Changes to a minibinder against the protein Dps

The target is Dps, the bacterial DNA starvation/stationary phase protection protein.

Target sequence: MNTHHMRPTRIDLAPATREAMVELLNRQLADTLDLYTQTKQAHWNVTGPQFQQLHELFDELAGQLIGHLDLLAERATALGGAARGTLRMAAAVSRLPEMPAGFHDGLAVVRLLADRYAALAASTRAAIETATRAGDAATADLFTEISRALDKALWFLEAHLQA
Starting binder sequence: QDEDEDEDQEVYLLVLLDELEEDQAIFEIYRRRREDGDDDDDFDEEEYEEVEEFLERRYEEDEEAAEEFLEEYRRRRQ

Predicted starting complex, target first:
Amino acid sequence: MNTHHMRPTRIDLAPATREAMVELLNRQLADTLDLYTQTKQAHWNVTGPQFQQLHELFDELAGQLIGHLDLLAERATALGGAARGTLRMAAAVSRLPEMPAGFHDGLAVVRLLADRYAALAASTRAAIETATRAGDAATADLFTEISRALDKALWFLEAHLQA
Amino acid sequence: QDEDEDEDQEVYLLVLLDELEEDQAIFEIYRRRREDGDDDDDFDEEEYEEVEEFLERRYEEDEEAAEEFLEEYRRRRQ
């Protein structure tokens, strides 16, 4: 654990709370950036009889994740921290496993993404409780917004997998 | 004044420990998928072993960070 440079702010949260929230936000930022790149990888490489609909769905989901990146990063900086959102920064700490290389059959890709969306959804849901316990209701609300979006994305993916 | 410093460190410690719980929740998702996936034609046992090893390494890294914080916290309280 390292002391981070925190800028002063008039936001009326305790400095320790702000530092803790910045760390939590950056952990979710890294996973979200990773999932964005994996969703685009799926978008570029999907094959099979459902190609057109999956190609479009994955791009739409990736676009949603771009919005989440800004929400997470800008909350961290508003609290006085720095966003850690470069490709190499995310790769160093992401908790998402790497995507298999090569071309992907459509339903196999959907299954791979569903596992990863479930992982991010689970950590985002835990982050709601953590932000609440730390006394930062606004960060908890931001995670709640993202959590609802991730649960909906997971529903769309899993609907392909219902026999 | 010492009370304020203890409360600040307790908040950060709780976040770090909750992060370990988040890591464990992610690990459980993949463990259950591996256990449920034996009948799936697309299942690759070797690939899931690599995923499990990756997740275990991330958990150990987070656990080490939490332990380093606890040692520093205890040192400051003495």

The structures here are predicted by computer and the effects are scored from the modelled interface; nothing has been measured.

Step 1. What happens when two acidic residues on helix 2 of the starting binder are replaced, one by an aromatic and one by an aliphatic side chain: E47Y and E68L?
Prediction: the pair ranks worse, and the starting binder stays the current lead. Neither version settles into a confident pose, so there are no reliable contacts to compare at Tyr47 or Leu68. The modelled contacts therefore give no reason for the drop.

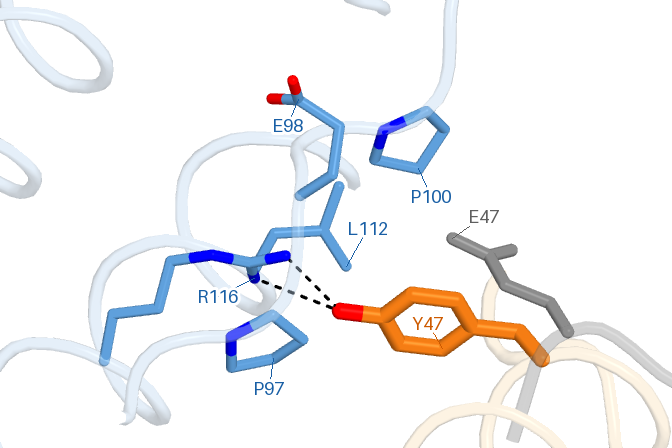
Close-up of E47Y near target residues Pro97, Glu98, Pro100, Leu112 and Arg116, with the old side chain gray, the new one orange and the target blue. In every panel, a dashed line is a polar contact in that particular model; the description keeps to bonds found in a majority of the models.

Step 2. Helix 1 of the binder is rich in acid. What do D8Q, Y12K and E22A do together?
Prediction: predicted affinity rises, and this version becomes the current lead. The starting binder had no dependable contacts, but now Gln8 rests against the target's Ala16, Lys12 forms a salt bridge with its Glu19, and Ala22 sits against its Ser123. Removing negative charge probably helps helix 1 settle near an acidic residue such as Glu19, though the three changes cannot be separated.

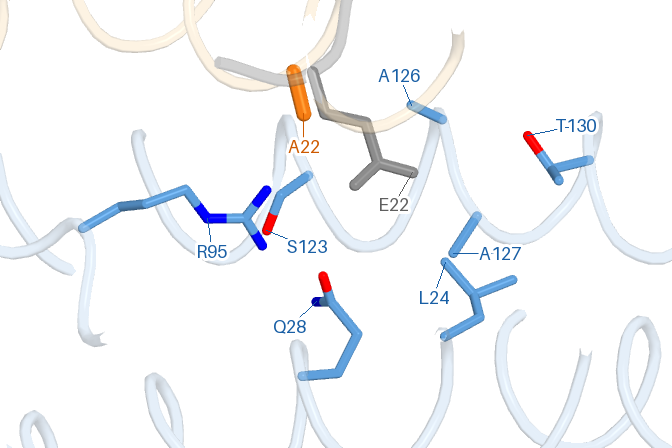
Close-up of E22A, with target residues including Leu24, Ser123, Ala126 and Ala127.

Step 3. Lys12 now pairs with an acid on the target. What if it becomes an uncharged, flexible side chain through K12M, while F69Y adds a hydroxyl on helix 2?
Prediction: the design ranks far better and is the new current lead. Met12 gives up the salt bridge to target Glu19 but lies along Glu19, Ala20 and Glu23, a wider contact. Binder Ile29 also gains contact with target Ala119. Residue 69 has no steady target contact before or after. The broader apolar contact may contribute, but it hardly accounts for so large a gain.

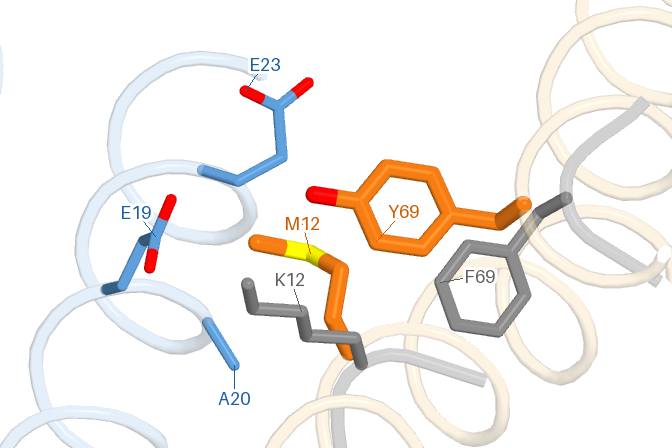
Close-up of K12M and F69Y, with target residues Glu19, Ala20 and Glu23.

Step 4. Three helix 1 positions change at once: Q8S shortens a polar side chain, while E19I and A22M bring in larger apolar ones. Which way does the ranking move?
Prediction: the trio is expected to help, and it is carried forward. Ser8 keeps its contact with target Ala16. Glu19 had a salt bridge with target Arg95; Ile19 instead lies against target Arg27. Met22 reaches beyond Ser123 to Leu24, Ala126 and Ala127, and binder Arg33 now touches target Asp115. The longer apolar side chain at 22 plausibly suits this alanine-rich surface, but no single change can take the credit.

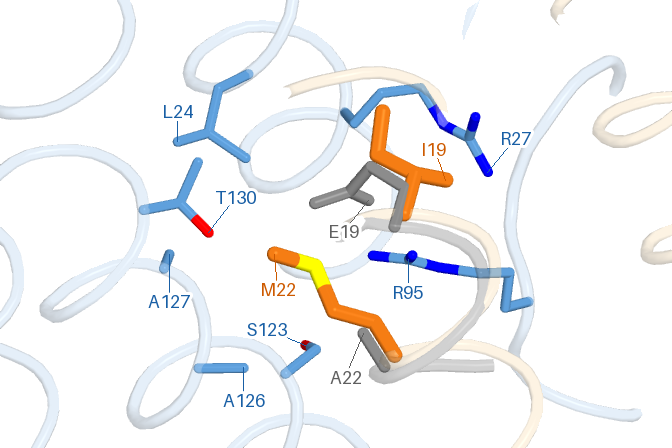
Close-up of E19I and A22M, with target residues including Arg27, Arg95, Ser123 and Ala126.

Step 5. The same two positions change again. Can helix 1 accept a positive charge at 19 and a branched side chain at 22, through I19R and M22L?
Prediction: predicted affinity falls sharply, so the current lead is unchanged. The confident pose disappears, and with it Ile19's contact with target Arg27 and Met22's contacts with Leu24, Ser123, Ala126 and Ala127. Arg19 would bring positive charge towards Arg27, a likely source of repulsion. Leucine is still apolar, so its share of the loss is unclear.

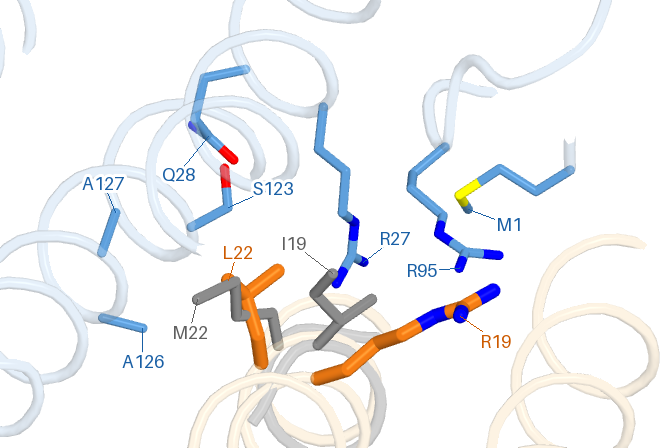
Close-up of I19R and M22L, with target residues including Arg27, Arg95, Ser123 and Ala126.

Step 6. What do two tyrosines do, one on each helix: L16Y, where leucine touches target Met1, and E47Y, where glutamate lies against target Pro100?
Prediction: the design ranks better and becomes the current lead. Tyr16 trades Met1 for target Glu23, which it both touches and hydrogen-bonds. Tyr47 stays against Pro100 and adds hydrogen bonds to target Arg116 and to the backbone of Glu98. Tyrosine can combine an aromatic face with a polar hydroxyl, which plausibly suits both places. E47Y also appeared in step 1, but there no confident pose existed to support it.

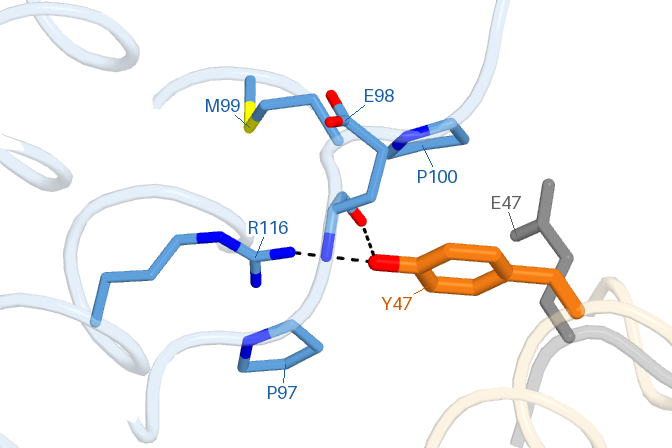
Close-up of E47Y, with target residues Pro97, Glu98, Met99, Pro100 and Arg116.

Step 7. Val11 on helix 1 touches target Ala16 and Ala20, and Phe54 on helix 2 covers target Arg95, Leu96 and Pro97. Do V11A and F54H matter?
Prediction: the ranking is about the same, and the current lead stays. Ala11 keeps Ala16 but loses Ala20. His54 keeps Pro97, and its side chain gains hydrogen bonds to the backbone of target Ser94 and Leu96 while giving up its packing on Arg95 and Leu96. Polar gains may roughly offset lost apolar contact, although small shifts elsewhere blur the comparison.

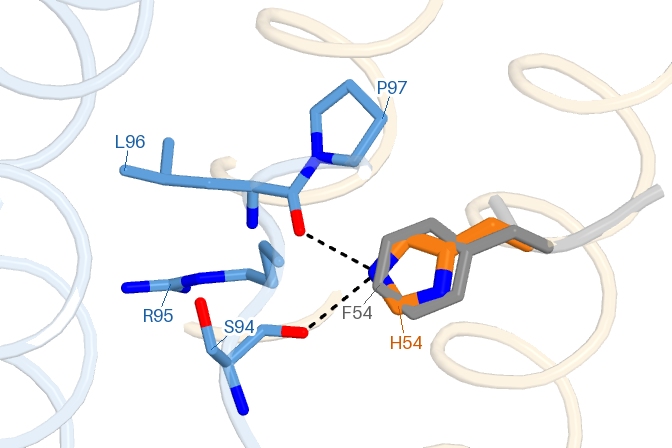
Close-up of F54H, with target residues Ser94, Arg95, Leu96 and Pro97.

Step 8. How much depends on L13I, at a helix 1 position without steady target contact, and R58I, where a helix 2 arginine bonds to the target's backbone?
Prediction: the pair ranks far worse, and the current lead is kept. Arg58 had hydrogen bonds to the backbone of target Ala91, Ala92 and Ser94 and lay against Val93. With both changes, no confident pose remains. Isoleucine's side chain cannot make those hydrogen bonds, but whether that loss or L13I upsets the pose cannot be told from this pair.

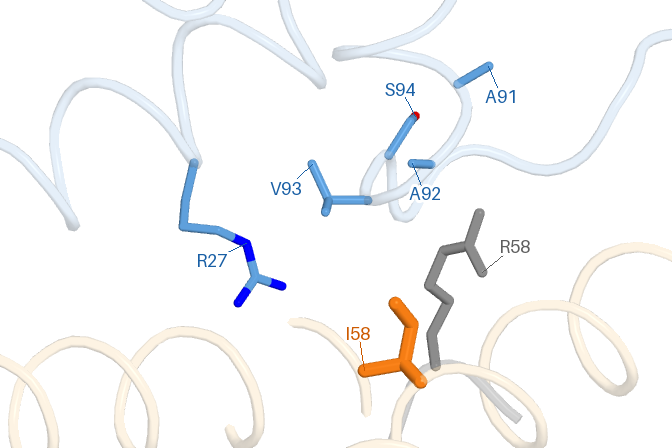
Close-up of R58I, the variant laid onto the earlier design's pose, with target residues Arg27, Ala91, Ala92, Val93 and Ser94.

Step 9. Does a longer, unbranched side chain on helix 1 improve matters when I29M is combined with F54H?
Prediction: the combination is expected to hurt, so it is not carried forward. Met29 touches the same target residues as Ile29, Ala118 and Ala119. His54 again exchanges packing on Arg95 and Leu96 for backbone hydrogen bonds. Elsewhere, Tyr47 loses its bond to the backbone of Glu98 and Arg58 its bond to that of Ala91, while binder Asp42 and Phe43 reach target Phe103. The lost polar contacts may explain the decline.

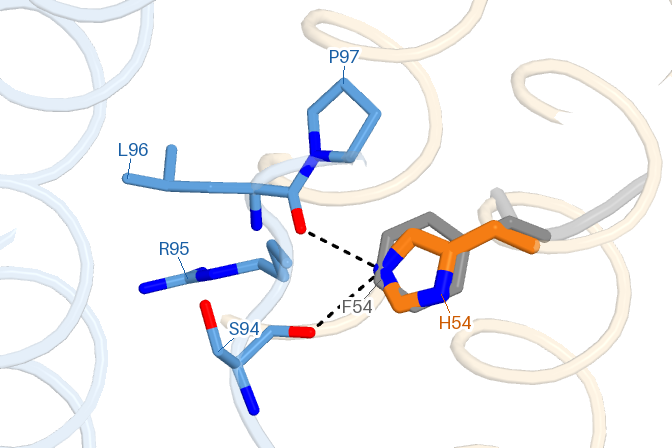
Close-up of F54H from this step, with target residues Ser94, Arg95, Leu96 and Pro97.

Step 10. R58I returns with different partners: D39G, near the end of helix 1, and F54H. Does the interface hold?
Prediction: there is little change in rank, and the current lead remains. This time the pose survives. Ile58 loses arginine's backbone hydrogen bonds but packs on target Val93 and Arg95. Residue 39 has no steady target contact either way, and His54 makes its usual exchange. New contacts from Phe43 to target Phe103 and from Leu55 to Arg95 may compensate. Arg58 therefore looks useful rather than indispensable.

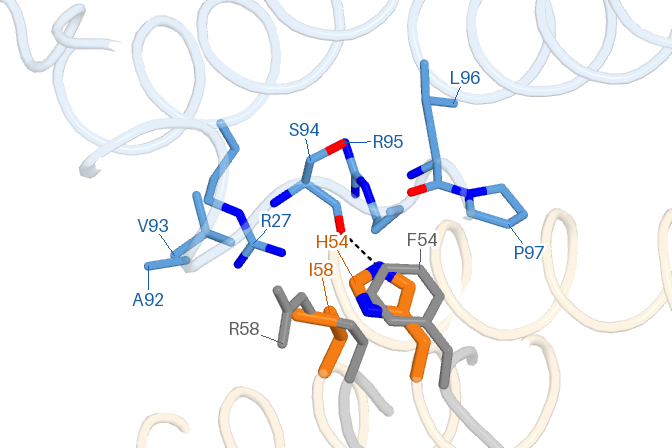
Close-up of F54H and R58I, with target residues including Val93, Ser94, Arg95 and Pro97.

Step 11. Ala25 on helix 1 has no steady target contact. Can a longer polar side chain find one, with A25Q alongside F54H?
Prediction: predicted affinity falls, and the current lead stands. Gln25 makes only a marginal contact with target Ala122 and Ala126. Placing a polar side chain beside alanines probably offers little return. His54 behaves as before, and new contacts from Phe43 and Tyr47 do not rescue the ranking.

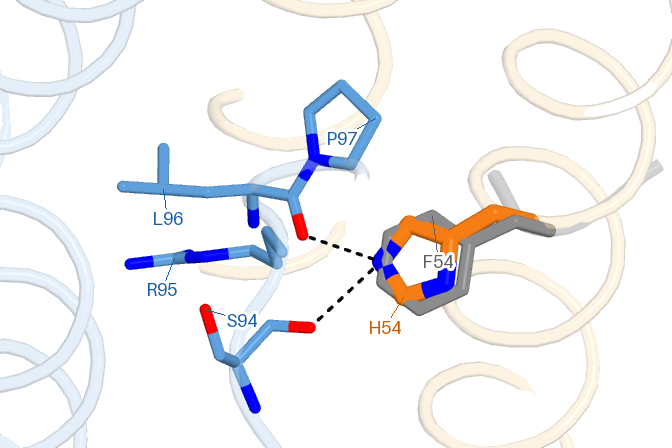
Close-up of F54H from this step, with target residues Ser94, Arg95, Leu96 and Pro97.

Step 12. What if two positions without steady target contact are trimmed, Q9A on helix 1 and E64A on helix 2, together with F54H?
Prediction: the trio ranks worse and is set aside. Residues 9 and 64 still make no steady contact. Arg58, however, loses its hydrogen bonds to the backbone of target Ala91 and Ser94 and now lies near the like charge of Arg27. Removing Glu64's negative charge might influence that, but the contacts do not prove it.

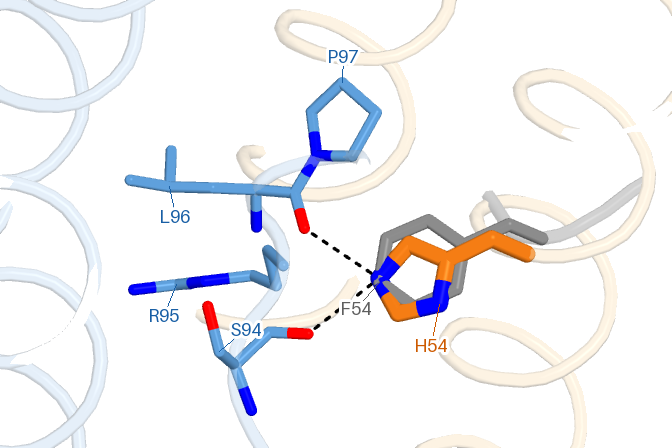
Close-up of F54H from this step, with target residues Ser94, Arg95, Leu96 and Pro97.

Step 13. Three helix 1 changes arrive together: E7M removes a charge, I19A shortens an apolar side chain, and D23E lengthens an acid. What follows?
Prediction: a large fall in rank, leaving the current lead in place. Met7 loses a faint contact with target Ala16. Ala19 still touches Arg27, but with a smaller side chain. Glu23 lies against Arg95 without the salt bridge that Asp23 makes. Losing that charge pairing is a plausible cost, though the three effects are tangled.

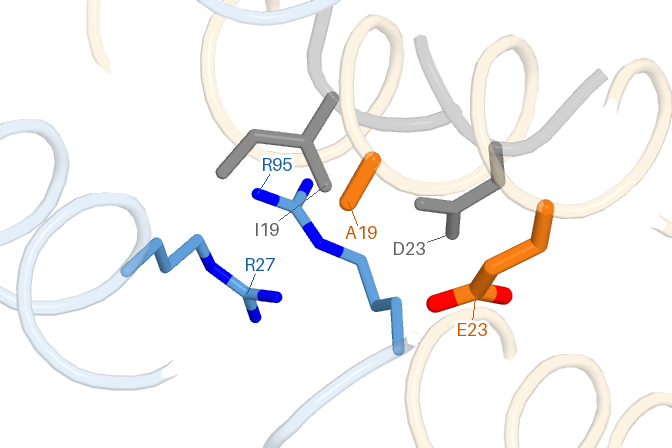
Close-up of I19A and D23E, with target residues Arg27 and Arg95.

Step 14. Is the acid at position 7 needed? E7A, on helix 1, is tried with F54H.
Prediction: the pair is expected to hurt, and the current lead holds. Ala7 keeps the same slight contact with target Ala16 that Glu7 had. His54 makes its familiar exchange, but Arg58 loses its bonds to the backbone of target Ala91 and Ser94. That loss fits the lower rank, yet neither change can be singled out.

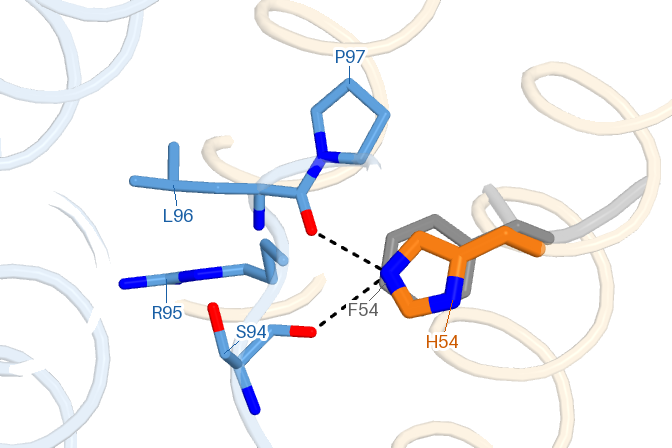
Close-up of F54H from this step, with target residues Ser94, Arg95, Leu96 and Pro97.

Step 15. Asp18 on helix 1 pairs with target Arg133 and hydrogen-bonds to Thr130. What happens if D18L makes it apolar, while D40V does the same in the loop?
Prediction: the design ranks far worse, so the current lead stays. Leu18 finds target Leu24, Ala126 and Ala127 but forfeits the salt bridge and hydrogen bond. Residue 40 only grazes target Arg111 in both versions. New apolar contact apparently does not repay the lost charge pairing, though D40V also removes an acid near an arginine.

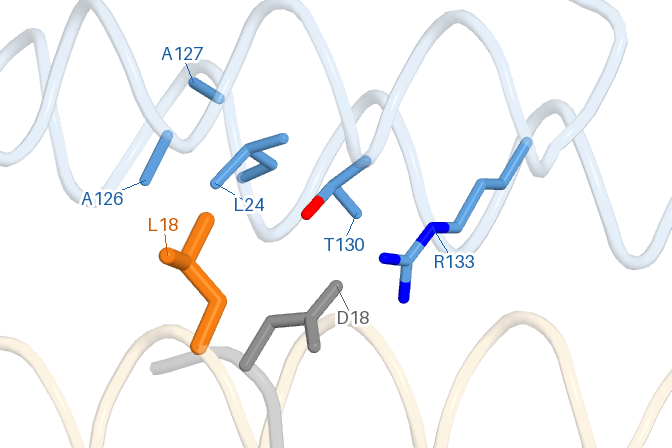
Close-up of D18L, with target residues Leu24, Ala126, Ala127, Thr130 and Arg133.

Step 16. Can helix 1 tolerate two smaller apolar side chains, V11A and I29V, with F54H on helix 2?
Prediction: the ranking barely moves, and the current lead is retained. Ala11 keeps target Ala16 but not Ala20; Val29 keeps Ala118 but not Ala119. His54 gains its backbone hydrogen bonds and here still touches Arg95 and Pro97. Since all the replacements at 11 and 29 remain apolar, modest trimming may be tolerable.

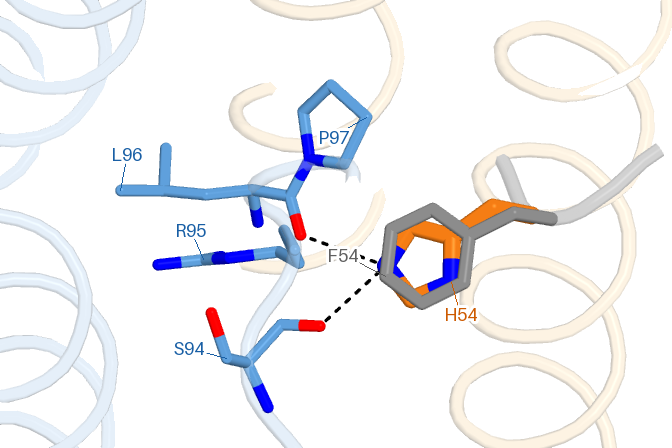
Close-up of F54H from this step, with target residues Ser94, Arg95, Leu96 and Pro97.

Step 17. Near the start of helix 1, what do a bulky aromatic at 8 and a minimal side chain at 12 do: S8Y and M12A?
Prediction: the pair ranks worse, and the current lead is not replaced. Tyr8 still touches target Ala16 but lacks Ser8's hydrogen bond to Glu19. Ala12 loses all of Met12's contacts with Glu19, Ala20 and Glu23, and neighbouring Val11 loses Ala20. Alanine is probably too short to replace methionine here, though S8Y may share the blame.

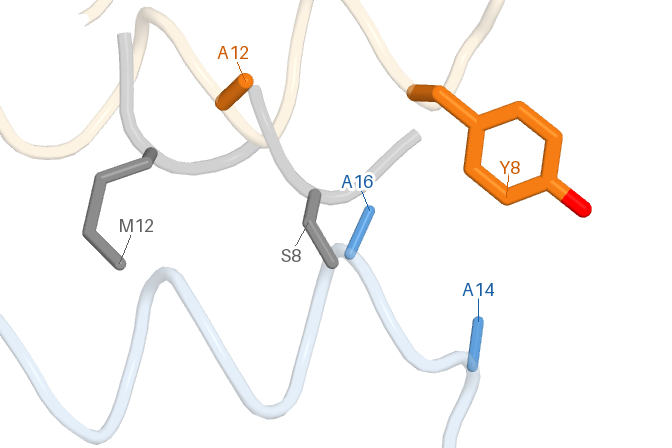
Close-up of S8Y and M12A, the old binder laid onto the new pose, with target residues Ala14 and Ala16.

The best design overall is the one from step 6, which ranks far better than the starting binder and has a confident predicted interface.

Final binder sequence: QDEDEDESQEVMLLVYLDILEMDQAIFEIYRRRREDGDDDDDFDEEYYEEVEEFLERRYEEDEEAAEEYLEEYRRRRQ

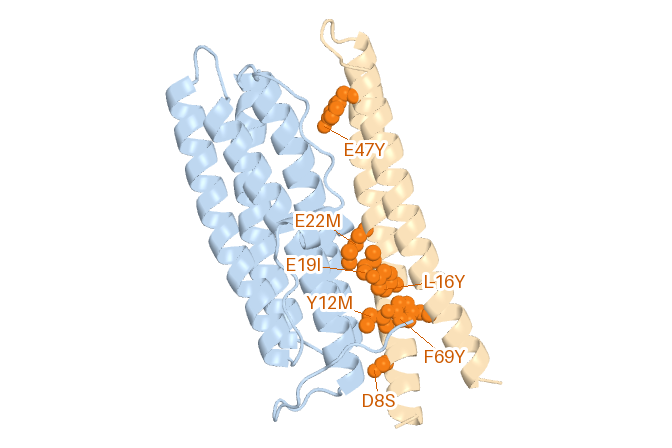
The whole final complex, with the target pale blue, the binder pale orange and the side chains that differ from the start shown as orange spheres.

What this target wants from a binder

The predictions favor a helix 1 with apolar side chains facing the target's alanine-rich helices. Met12 and Met22 carry much of this contact, with Ile19, Ile26 and Ile29 beside them; position 11 seems to need only a small apolar residue. Acids belong where the target offers arginine: Asp18 faces Arg133 and Asp23 faces Arg95. Tyrosine suits positions 16 and 47, where it combines packing with hydrogen bonds.

On helix 2, Phe54 covers the loop around Arg95 to Pro97. Histidine there never improves the ranking, but it is always tested with other changes. Arg58 holds the nearby backbone, yet isoleucine is tolerated in one of two combinations.

The predictions advise against arginine at 19, loss of the acid at 18, and shortening Met12 to alanine, with the caution that each was tested alongside another change. Positions without target contact are not automatically free to alter, either: some combinations that include them rank worse for reasons the contacts do not show.